The starting design is an antibody Fv modelled against a cytochrome c domain-containing protein from Xanthomonas hyacinthi. Every structure and binding outcome here is a prediction, with no experiment behind it.

Target: MPRPSGSALVQRGYDVFQYNCAACHGRGDGGRDFFSGQINPRKPGTEALYARSKGAVPALLEERTDLPPEVIAYFVRNGISLMPAFRKTEVSDEDLQALSAYLTRNNK

Starting design: VH: QVQLQESGPGLVKPSETLSLTCAVSGYSVSGFYQWGWIRQPPGKGLEWIGSIYGIESIEYNPSLKSRVTISVDTSKNQFSLKLSSVTAADTAVYYCAGMSYEDSDSANWGQGTLVTVSS VL: QSVLTQPPSVSAAPGQKVTISCSGSSSNIGSYYVSWYQQLPGTAPKLLIYDNNKRESGIPDRFSGSKSGTSATLGITGLQTGDEADYYCGTMDNNDVVVFGGGTKLEIK

Predicted starting complex, target first:
């Protein structure tokens, strides 16, 4: 996703997302599937969200308009399955606040 | 250096469950965006068993889907394969493999383990 | 029988060139990217070629791949005794199944 306009907190949140989240939840294809030899159409986190929602909401986190900040914090701190739990030394509380500001910037 | 190693019983009786573990060393299983299992009957070709992409996208070979489960245990840093109701046709070398974010240009393979199904 | 058909064996002298064919159908090779794997005796398979004609990291340029219609070809030039191995093609089919050829044994004589 291109860099958004917004506050310094939103700008920091964009950088946090690019560094920690975009490899799995970013825009673009998911690279090569080693076993099938094909291109995965979505990054692995986006693919998991697509499978769960069945297209009812955007699978790209950056396009959501309905993410509660507490849900973002919960998954960042606890993970799920192969999505890692991020410790405060990896994503500080300040980085998490910035990340949440970015991901909720368009909330209704 | 990332290393994968299969382990499990080398001999399984017909009708029982084949159970294998792929232990990952030198890297976290959470750093893999794809992994899975293939097998090779002695003197024969390769057969895809199933794979996991990302967090929860699991695909199985339809010929095995009713009998196979692949899974991950992040607390033990392992991938697993279970194949139920085995017959002699399930005798093969079993390989685990995966692609990590750090080495996204190449797969990491286990060395393979022979499983023989015999009375 | 394997879904993808390969010759059981090919042979050539050191320094020569070989090609290994892989024949499929419109439901697999005709519609999907082809990969090639090298399996040295007693070892796990190694990816050589992906996306029909792209070399995996670390694979020398004397290995090449191509695809035309429902067939794919692996080419190996400048053959070395270390190239003696089994070679497999692989792809996907219209049912999202990963499929492999039966393998080709390359003998260097």
């Amino acid at each position: 996703m291109p860099r958004p306009s917004g506050s310094a907190l939103v700008q920091r949140g964009y950088d946090v997302f690019q560094y920690n989240c975009a490899a799995c939840h970013g825009r673009g294809d998911g690279g090569r599937d080693f076993f099938s030899g094909q291109i995965n159409p979505r990054k692995p986190g986006t693919e998991a969200l697509y499978a769960r929602s069945k297209g009812a909401v955007p699978a790209l986190l950056e396009e959501r308009t309905d993410l509660p900040p507490e849900v973002i914090a919960y998954f960042v701190r606890n993970g799920i399955s192969l999505m890692p739990a991020f410790r405060k030394t990896e994503v500080s509380d300040e980085d998490l606040q910035a990340l949440s500001a970015y991901l909720t910037r368009n909330n209704k | 250096q990332v290393q994968l190693q299969e382990s499990g019983p080398g001999l399984v009786k017909p009708s029982e469950t084949l159970s294998l573990t792929c232990a990952v060393s030198g890297y976290s299983v959470s750093g893999f965006y794809q992994w899975g299992w293939i097998r090779q009957p002695p003197g024969k070709g390769l057969e895809w068993i199933g794979s996991i992409y990302g967090i929860e996208s699991i695909e199985y070979n339809p010929s095995l889907k009713s009998r196979v489960t692949i899974s991950v245990d992040t607390s033990k840093n392992q991938f697993s394969l279970k194949l139920s109701s085995v017959t002699a046709a399930d005798t093969a070398v079993y390989y685990c493999a995966g692609m990590s974010y750090e080495d996204s240009d190449s797969a990491n393979w286990g060395q393979g383990t022979l499983v023989t199904v015999s009375s | 029988q394997s879904v993808l058909t390969q010759p059981p064996s090919v042979s050539a002298a050191p320094g020569q060139k070989v090609t290994i064919s892989c024949s499929g159908s419109s439901s697999n090779i005709g519609s999907y990217y082809v990969s090639w794997y090298q399996q040295l005796p007693g070892t796990a398979p190694k990816l050589l070629i992906y996306d029909n004609n792209k070399r995996e990291s670390g694979i020398p340029d004397r290995f090449s791949g191509s695809k035309s219609g429902t067939s794919a070809t692996l080419g190996i030039t400048g053959l070395q005794t270390g190239d003696e191995a089994d070679y497999y093609c692989g792809t996907m089919d219209n049912n999202d199944v990963v499929v492999f050829g039966g393998g080709t044994k390359l003998e260097i004589k």

Residues are numbered sequentially along each chain. Target F34 and F35 sit on a loop between the antibody's two domains, F34 against heavy-chain M99, A107 and W109, and F35 against heavy-chain I38, W48, S51 and A97. Heavy-chain CDR-H2 meets the target's helical residues from P44 to R52 and its loop around L82. The light chain reaches target R32, S36 and Q38. Each step is made from the current lead and compared with it.

How does heavy-chain A97Y with light-chain Y32N/T91I rate for binding? Very harmful, most likely. Heavy-chain A97 lies against target F35, light-chain Y32 rests on target Q38, and light-chain T91 grazes target S36 and Q38. The variant cannot be placed reliably. Tyrosine may overfill the space beside the phenylalanine, but no replacement can be blamed alone.

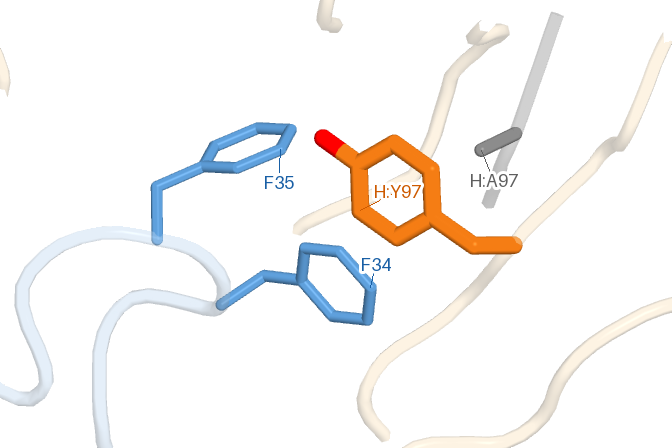
Heavy-chain A97Y beside target F34 and F35, with the old side chain gray, the new one orange and target residues blue. Dashes in these pictures mark polar contacts in a single prediction; a bond that most other predictions lack is treated as absent in the text.

Does the antibody bind better with heavy-chain A97Q/S106G and light-chain T91R? No, it is predicted to bind far worse, and its position is uncertain. Larger, polar side chains arrive near target F35, S36 and Q38, while heavy-chain S106, which brushes target R32, loses its side chain. Crowding or burial of polar groups could be responsible.

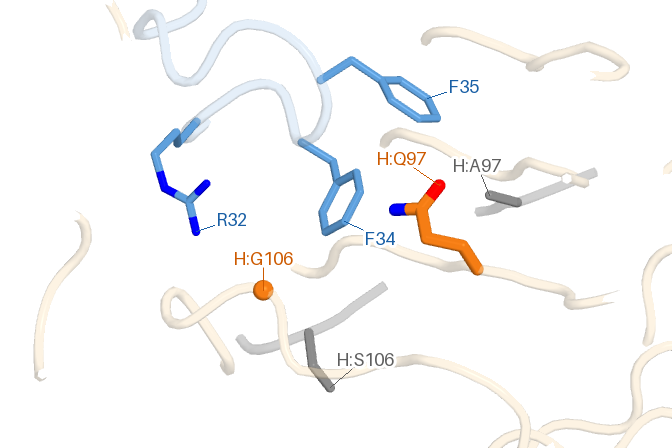
Heavy-chain A97Q/S106G with target R32, F34 and F35.

What binding outcome is expected from heavy-chain Q34V? Likely impaired relative to the current lead. This CDR-H1 glutamine hydrogen-bonds to target D33 and the backbone of target F34, and touches target F35. No dependable pose emerges for the variant, but a valine side chain cannot form those bonds, which probably explains the loss.

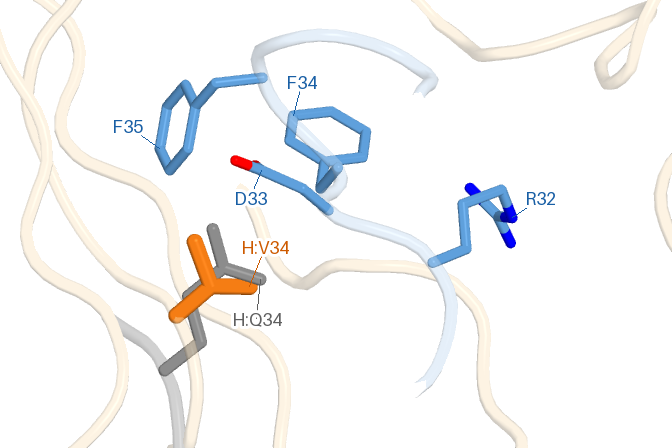
Heavy-chain Q34V with target R32, D33, F34 and F35.

Does heavy-chain W35L/S57T with light-chain T91I help or hurt? It hurts predicted binding badly. The original contacts are marginal: heavy-chain W35 with target F35 and L82, heavy-chain S57 with target E47, and light-chain T91 with target S36 and Q38. They do not explain so large a loss, and the variant offers no reliable structure to inspect.

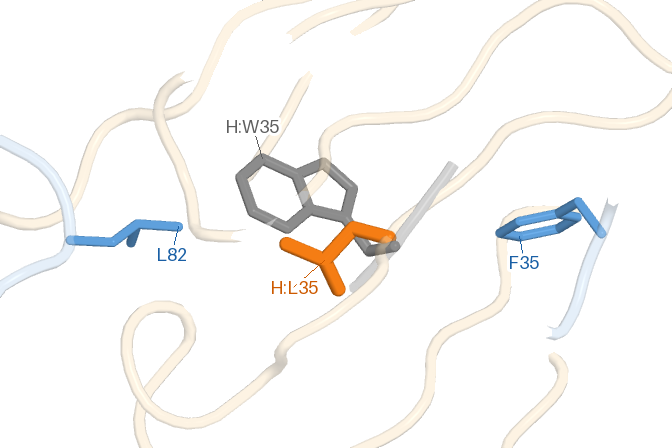
Heavy-chain W35L, overlaid on the lead's pose, with target F35 and L82.

How does light-chain Y33V rate for binding? Beneficial, most likely, and the variant becomes the current lead. Both residues lie against target Q38 and hydrogen-bond to it through their backbone, so neither interaction needs the ring. The compact valine may fit this part of CDR-L1 more easily, though the unchanged contacts leave the gain unexplained.

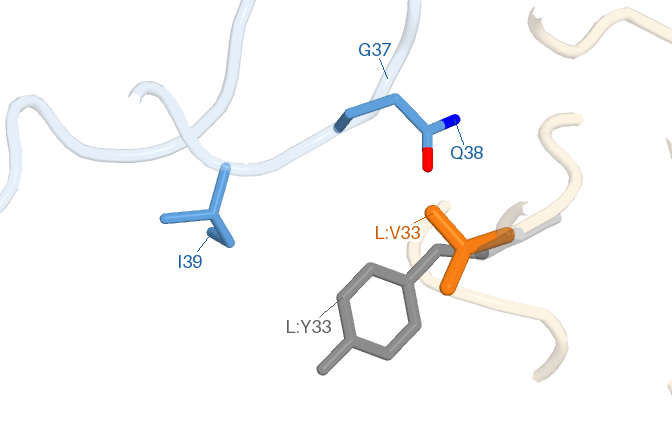
Light-chain Y33V with target G37, Q38 and I39.

Does the antibody bind better with heavy-chain V29I/I55G/S104F? Yes, better in the prediction, and all three carry forward. In CDR-H2, I55 rests on target A48, S81 and L82, whereas G55 makes a backbone hydrogen bond to target S81. Nearby, heavy-chain S57 settles against target E47. Heavy-chain I29 touches target L82 less than valine does, and position 104 has no lasting contact either way. Glycine may let the loop approach more closely, but its effect is not isolated.

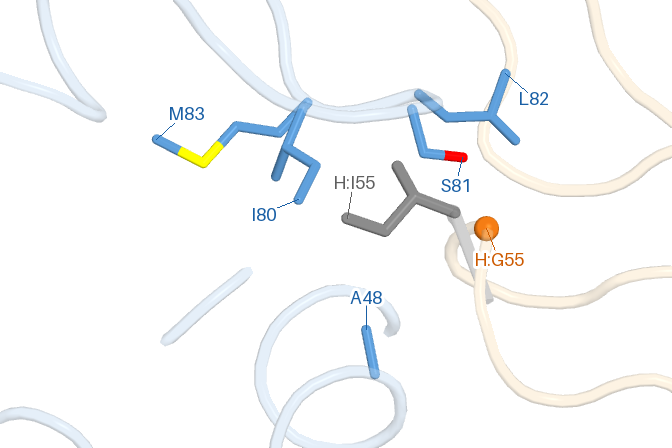
Heavy-chain I55G with target A48, S81, L82 and M83.

What binding outcome is expected from light-chain Y32K? Likely much impaired relative to the current lead, with no trustworthy placement on the target. Tyrosine offers target Q38 a broad, flat surface, for which a flexible, charged lysine is probably a poor substitute.

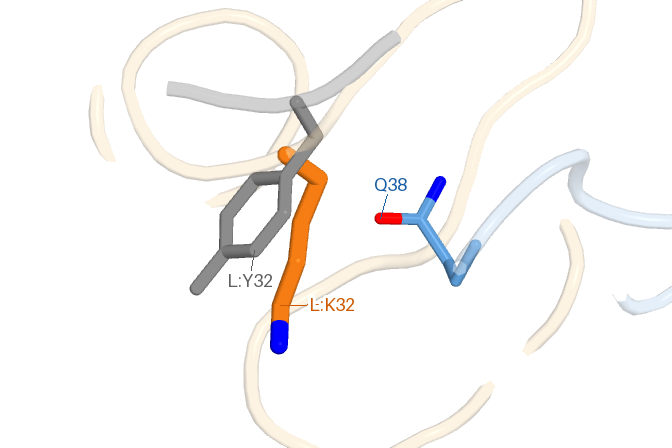
Light-chain Y32K with target Q38.

Does heavy-chain S30T/E102D with light-chain Y32K help or hurt? It hurts modelled binding severely and leaves the pose unresolved. In the lead, heavy-chain S30 meets target P84, heavy-chain E102 has no stable partner, and light-chain Y32 meets target Q38. Y32K alone causes a large loss, so it could account for this one, leaving the other two unjudged.

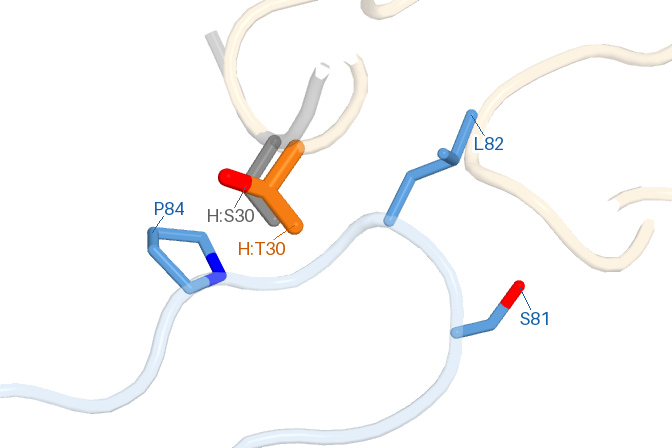
Heavy-chain S30T with target S81, L82 and P84.

How does heavy-chain S51M/Y53F/G55F rate for binding? Very harmful, most likely. Within CDR-H2, S51 adjoins target F35 and G55 bonds to target S81. Between them, Y53 lies across target N40, K43, P44 and E47 and hydrogen-bonds to the backbone of target R42. The replacements add bulk at two small positions and remove the tyrosine hydroxyl. Any of these could matter, and the new contacts cannot be established.

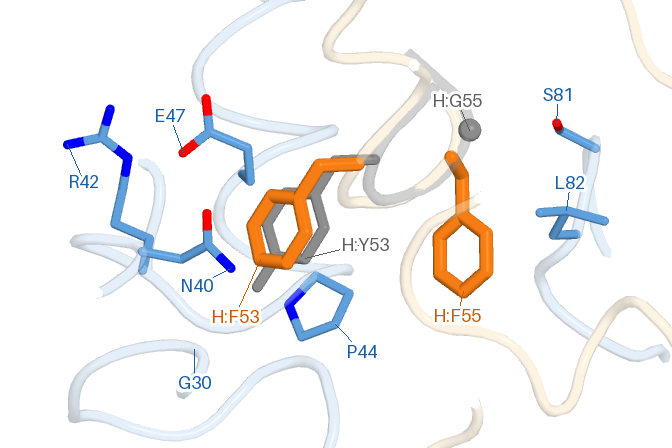
Heavy-chain Y53F/G55F with target N40, R42, P44, E47 and S81.

Does the antibody bind better with heavy-chain F32W/G36K/G55Y? No, it is computed to be far worse, without a settled pose. Heavy-chain F32 and G36 only skim target L82 and F35, respectively, while heavy-chain G55 bonds to target S81. All three grow, and lysine brings charge near a hydrophobic pocket, so both crowding and charge burial are plausible causes.

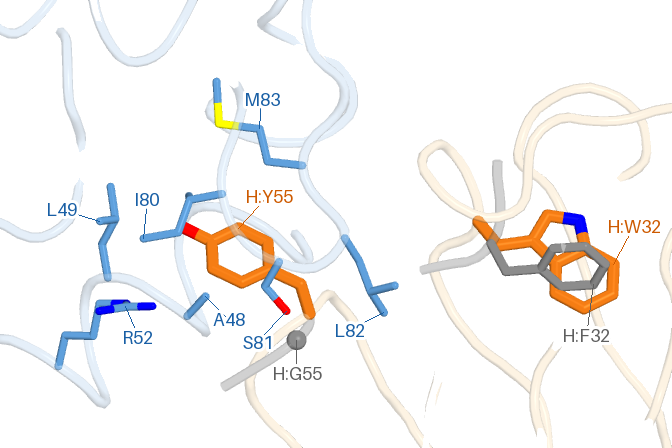
Heavy-chain F32W/G55Y with target A48, R52, S81 and L82.

What binding outcome is expected from heavy-chain S51M alone? Likely greatly impaired relative to the current lead. Methionine keeps serine's contact with target F35 and also reaches target D33. Added contact need not be favorable: the long, nonpolar side chain may crowd the phenylalanine or shield the aspartate from water. This replacement could also suffice to explain the earlier S51M/Y53F/G55F result.

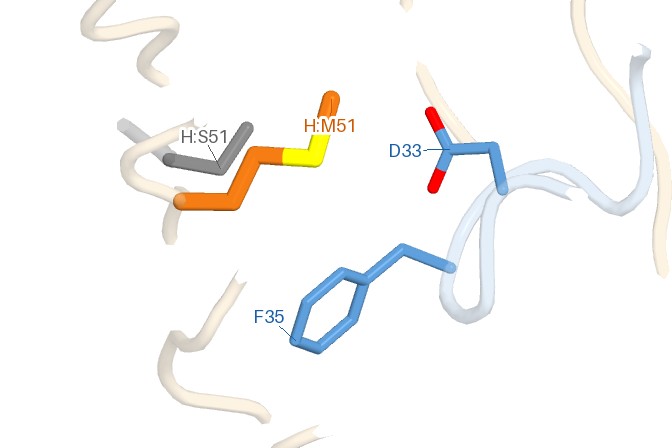
Heavy-chain S51M with target D33 and F35.

Does light-chain N53S help or hurt? Neither: predicted binding is about the same, and the lead keeps asparagine. This CDR-L2 position makes no persistent contact with the target before or after, which fits its tolerance of another small polar residue.

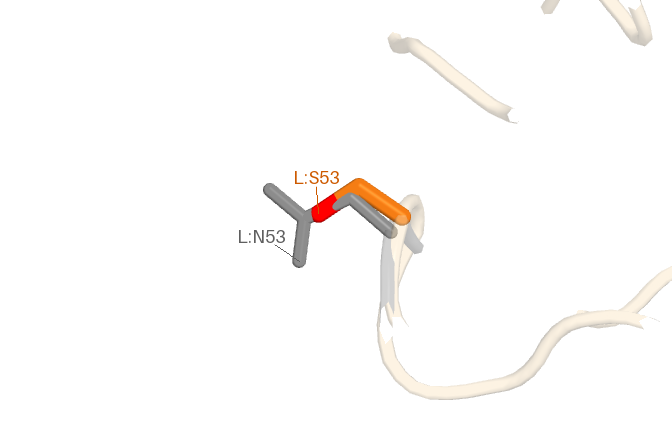
Light-chain N53S, with no target residue near enough to draw.

How does heavy-chain F32L/A97N with light-chain S35D rate for binding? Strongly harmful, most likely. Heavy-chain A97 touches both target F34 and F35 in this lead, while heavy-chain F32 grazes target L82 and light-chain S35 grazes target G37. The variant's placement is unclear. An amide and a negative charge may be poorly accommodated near the aromatic loop, though the three effects cannot be separated.

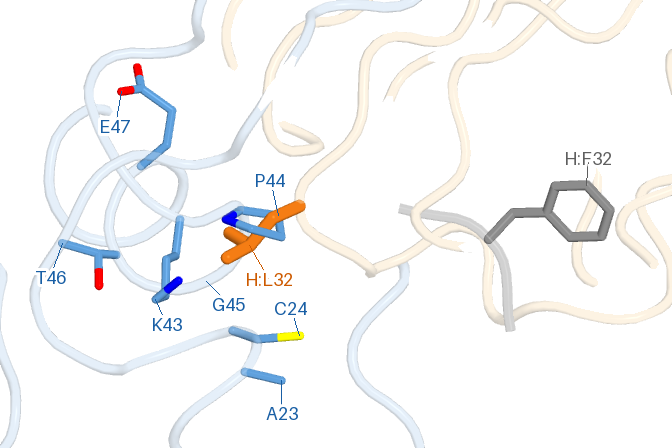
Heavy-chain F32L, overlaid on the lead's pose, with target C24, K43, P44 and E47.

Does the antibody bind better with heavy-chain Y53W/A97S/Y101W? No, far worse binding is predicted, and no reliable complex results. Larger rings replace the tyrosine spanning target N40, K43, P44 and E47 and the CDR-H3 tyrosine against target C24. Serine adds a hydroxyl beside target F34 and F35. Either ring size or added polarity might disturb the fit.

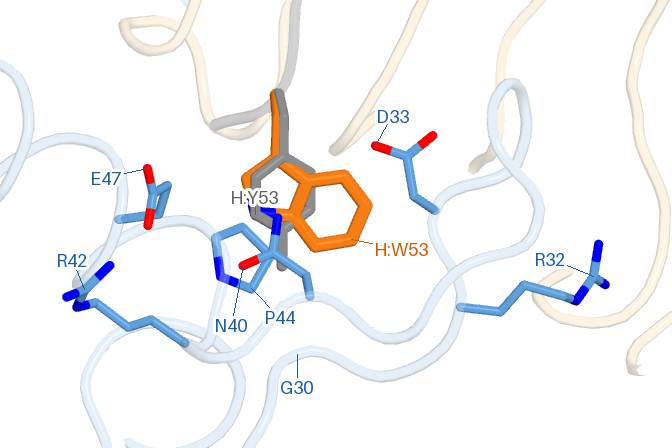
Heavy-chain Y53W with target N40, R42, P44 and E47.

What binding outcome is expected from heavy-chain S30T/G31S/M99Q? Likely improved, and all three enter the current lead. Heavy-chain T30 keeps serine's contact with target P84 and adds target L82, plausibly through its extra methyl group. Heavy-chain position 31 remains without a steady partner, and heavy-chain Q99 lies against target F34 as methionine does. The added hydrophobic contact may explain the gain, but threonine is not tested alone.

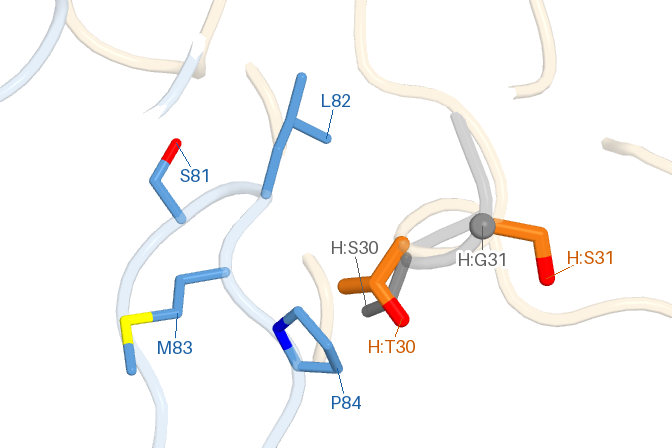
Heavy-chain S30T/G31S with target S81, L82, M83 and P84.

Does heavy-chain Y53W alone help or hurt? It hurts predicted binding. Tryptophan retains contact with target N40, P44 and E47 and gains target G30, but loses target K43 and the hydrogen bond to the backbone of target R42. Tyrosine's shape and hydroxyl appear to matter more here than extra aromatic surface.

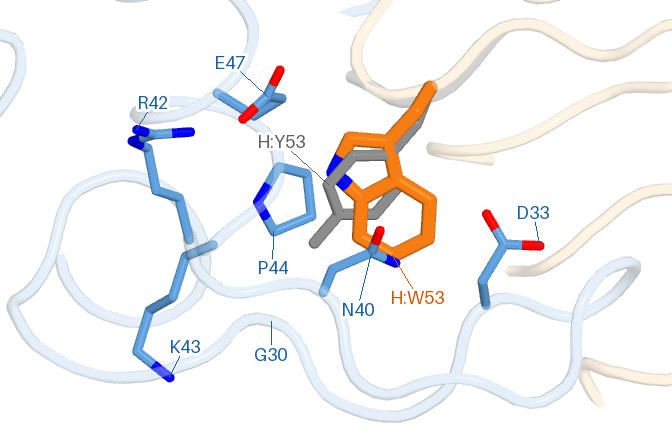
Heavy-chain Y53W with target G30, N40, R42, K43, P44 and E47.

How does heavy-chain G54W/E56W/Q99V rate for binding? Very harmful, most likely, with the new contacts undetermined. Heavy-chain G54 lies just within reach of target P44, A48 and L82, where tryptophan may not fit. Heavy-chain E56 touches target A48 and forms a salt bridge with target R52, which tryptophan cannot do. Valine shortens the side chain facing target F34. Each could contribute.

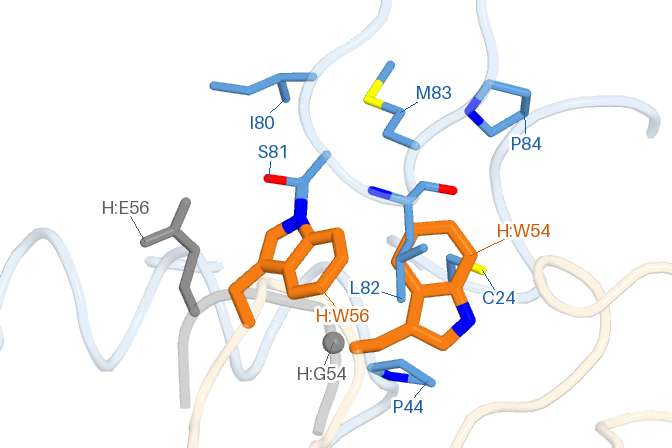
Heavy-chain G54W/E56W with target P44, S81, L82 and P84.

The best design carries heavy-chain V29I/S30T/G31S/I55G/M99Q/S104F and light-chain Y33V. It is predicted to bind far better than the starting design, with moderate confidence in its modelled interface.

Final design: VH: QVQLQESGPGLVKPSETLSLTCAVSGYSITSFYQWGWIRQPPGKGLEWIGSIYGGESIEYNPSLKSRVTISVDTSKNQFSLKLSSVTAADTAVYYCAGQSYEDFDSANWGQGTLVTVSS VL: QSVLTQPPSVSAAPGQKVTISCSGSSSNIGSYVVSWYQQLPGTAPKLLIYDNNKRESGIPDRFSGSKSGTSATLGITGLQTGDEADYYCGTMDNNDVVVFGGGTKLEIK

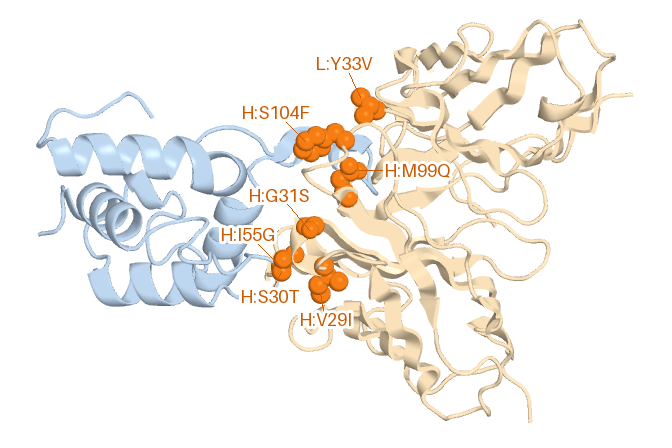
The final complex, with the target pale blue, the antibody pale orange and side chains that differ from the start as orange spheres.

The predictions favor a close-fitting pocket for target F34 and F35, lined by heavy-chain I38, W48, Q99, A107 and W109 and light-chain V98. They favor small residues at heavy-chain S51 and A97, although A97 is only ever replaced in combination. Beside the pocket, they prefer side chains that both pack and hydrogen-bond: heavy-chain Q34 for target D33 and F34, and heavy-chain Y53 for the surface around target R42 and P44.

At the edges, the favored design meets target S81 with the backbone of heavy-chain G55, and target L82 and P84 with the compact heavy-chain T30. Acidic heavy-chain E56 pairs with target R52, and polar heavy-chain S57 with target E47. Target Q38 is best served by a ring at light-chain Y32 and the smaller light-chain V33. The predictions argue against methionine at heavy-chain 51, lysine at light-chain 32 and giving up the hydrogen bonds at heavy-chain 34 or 53. More tentatively, they argue against adding bulk or charge around the phenylalanines, or large rings at the CDR-H2 glycines.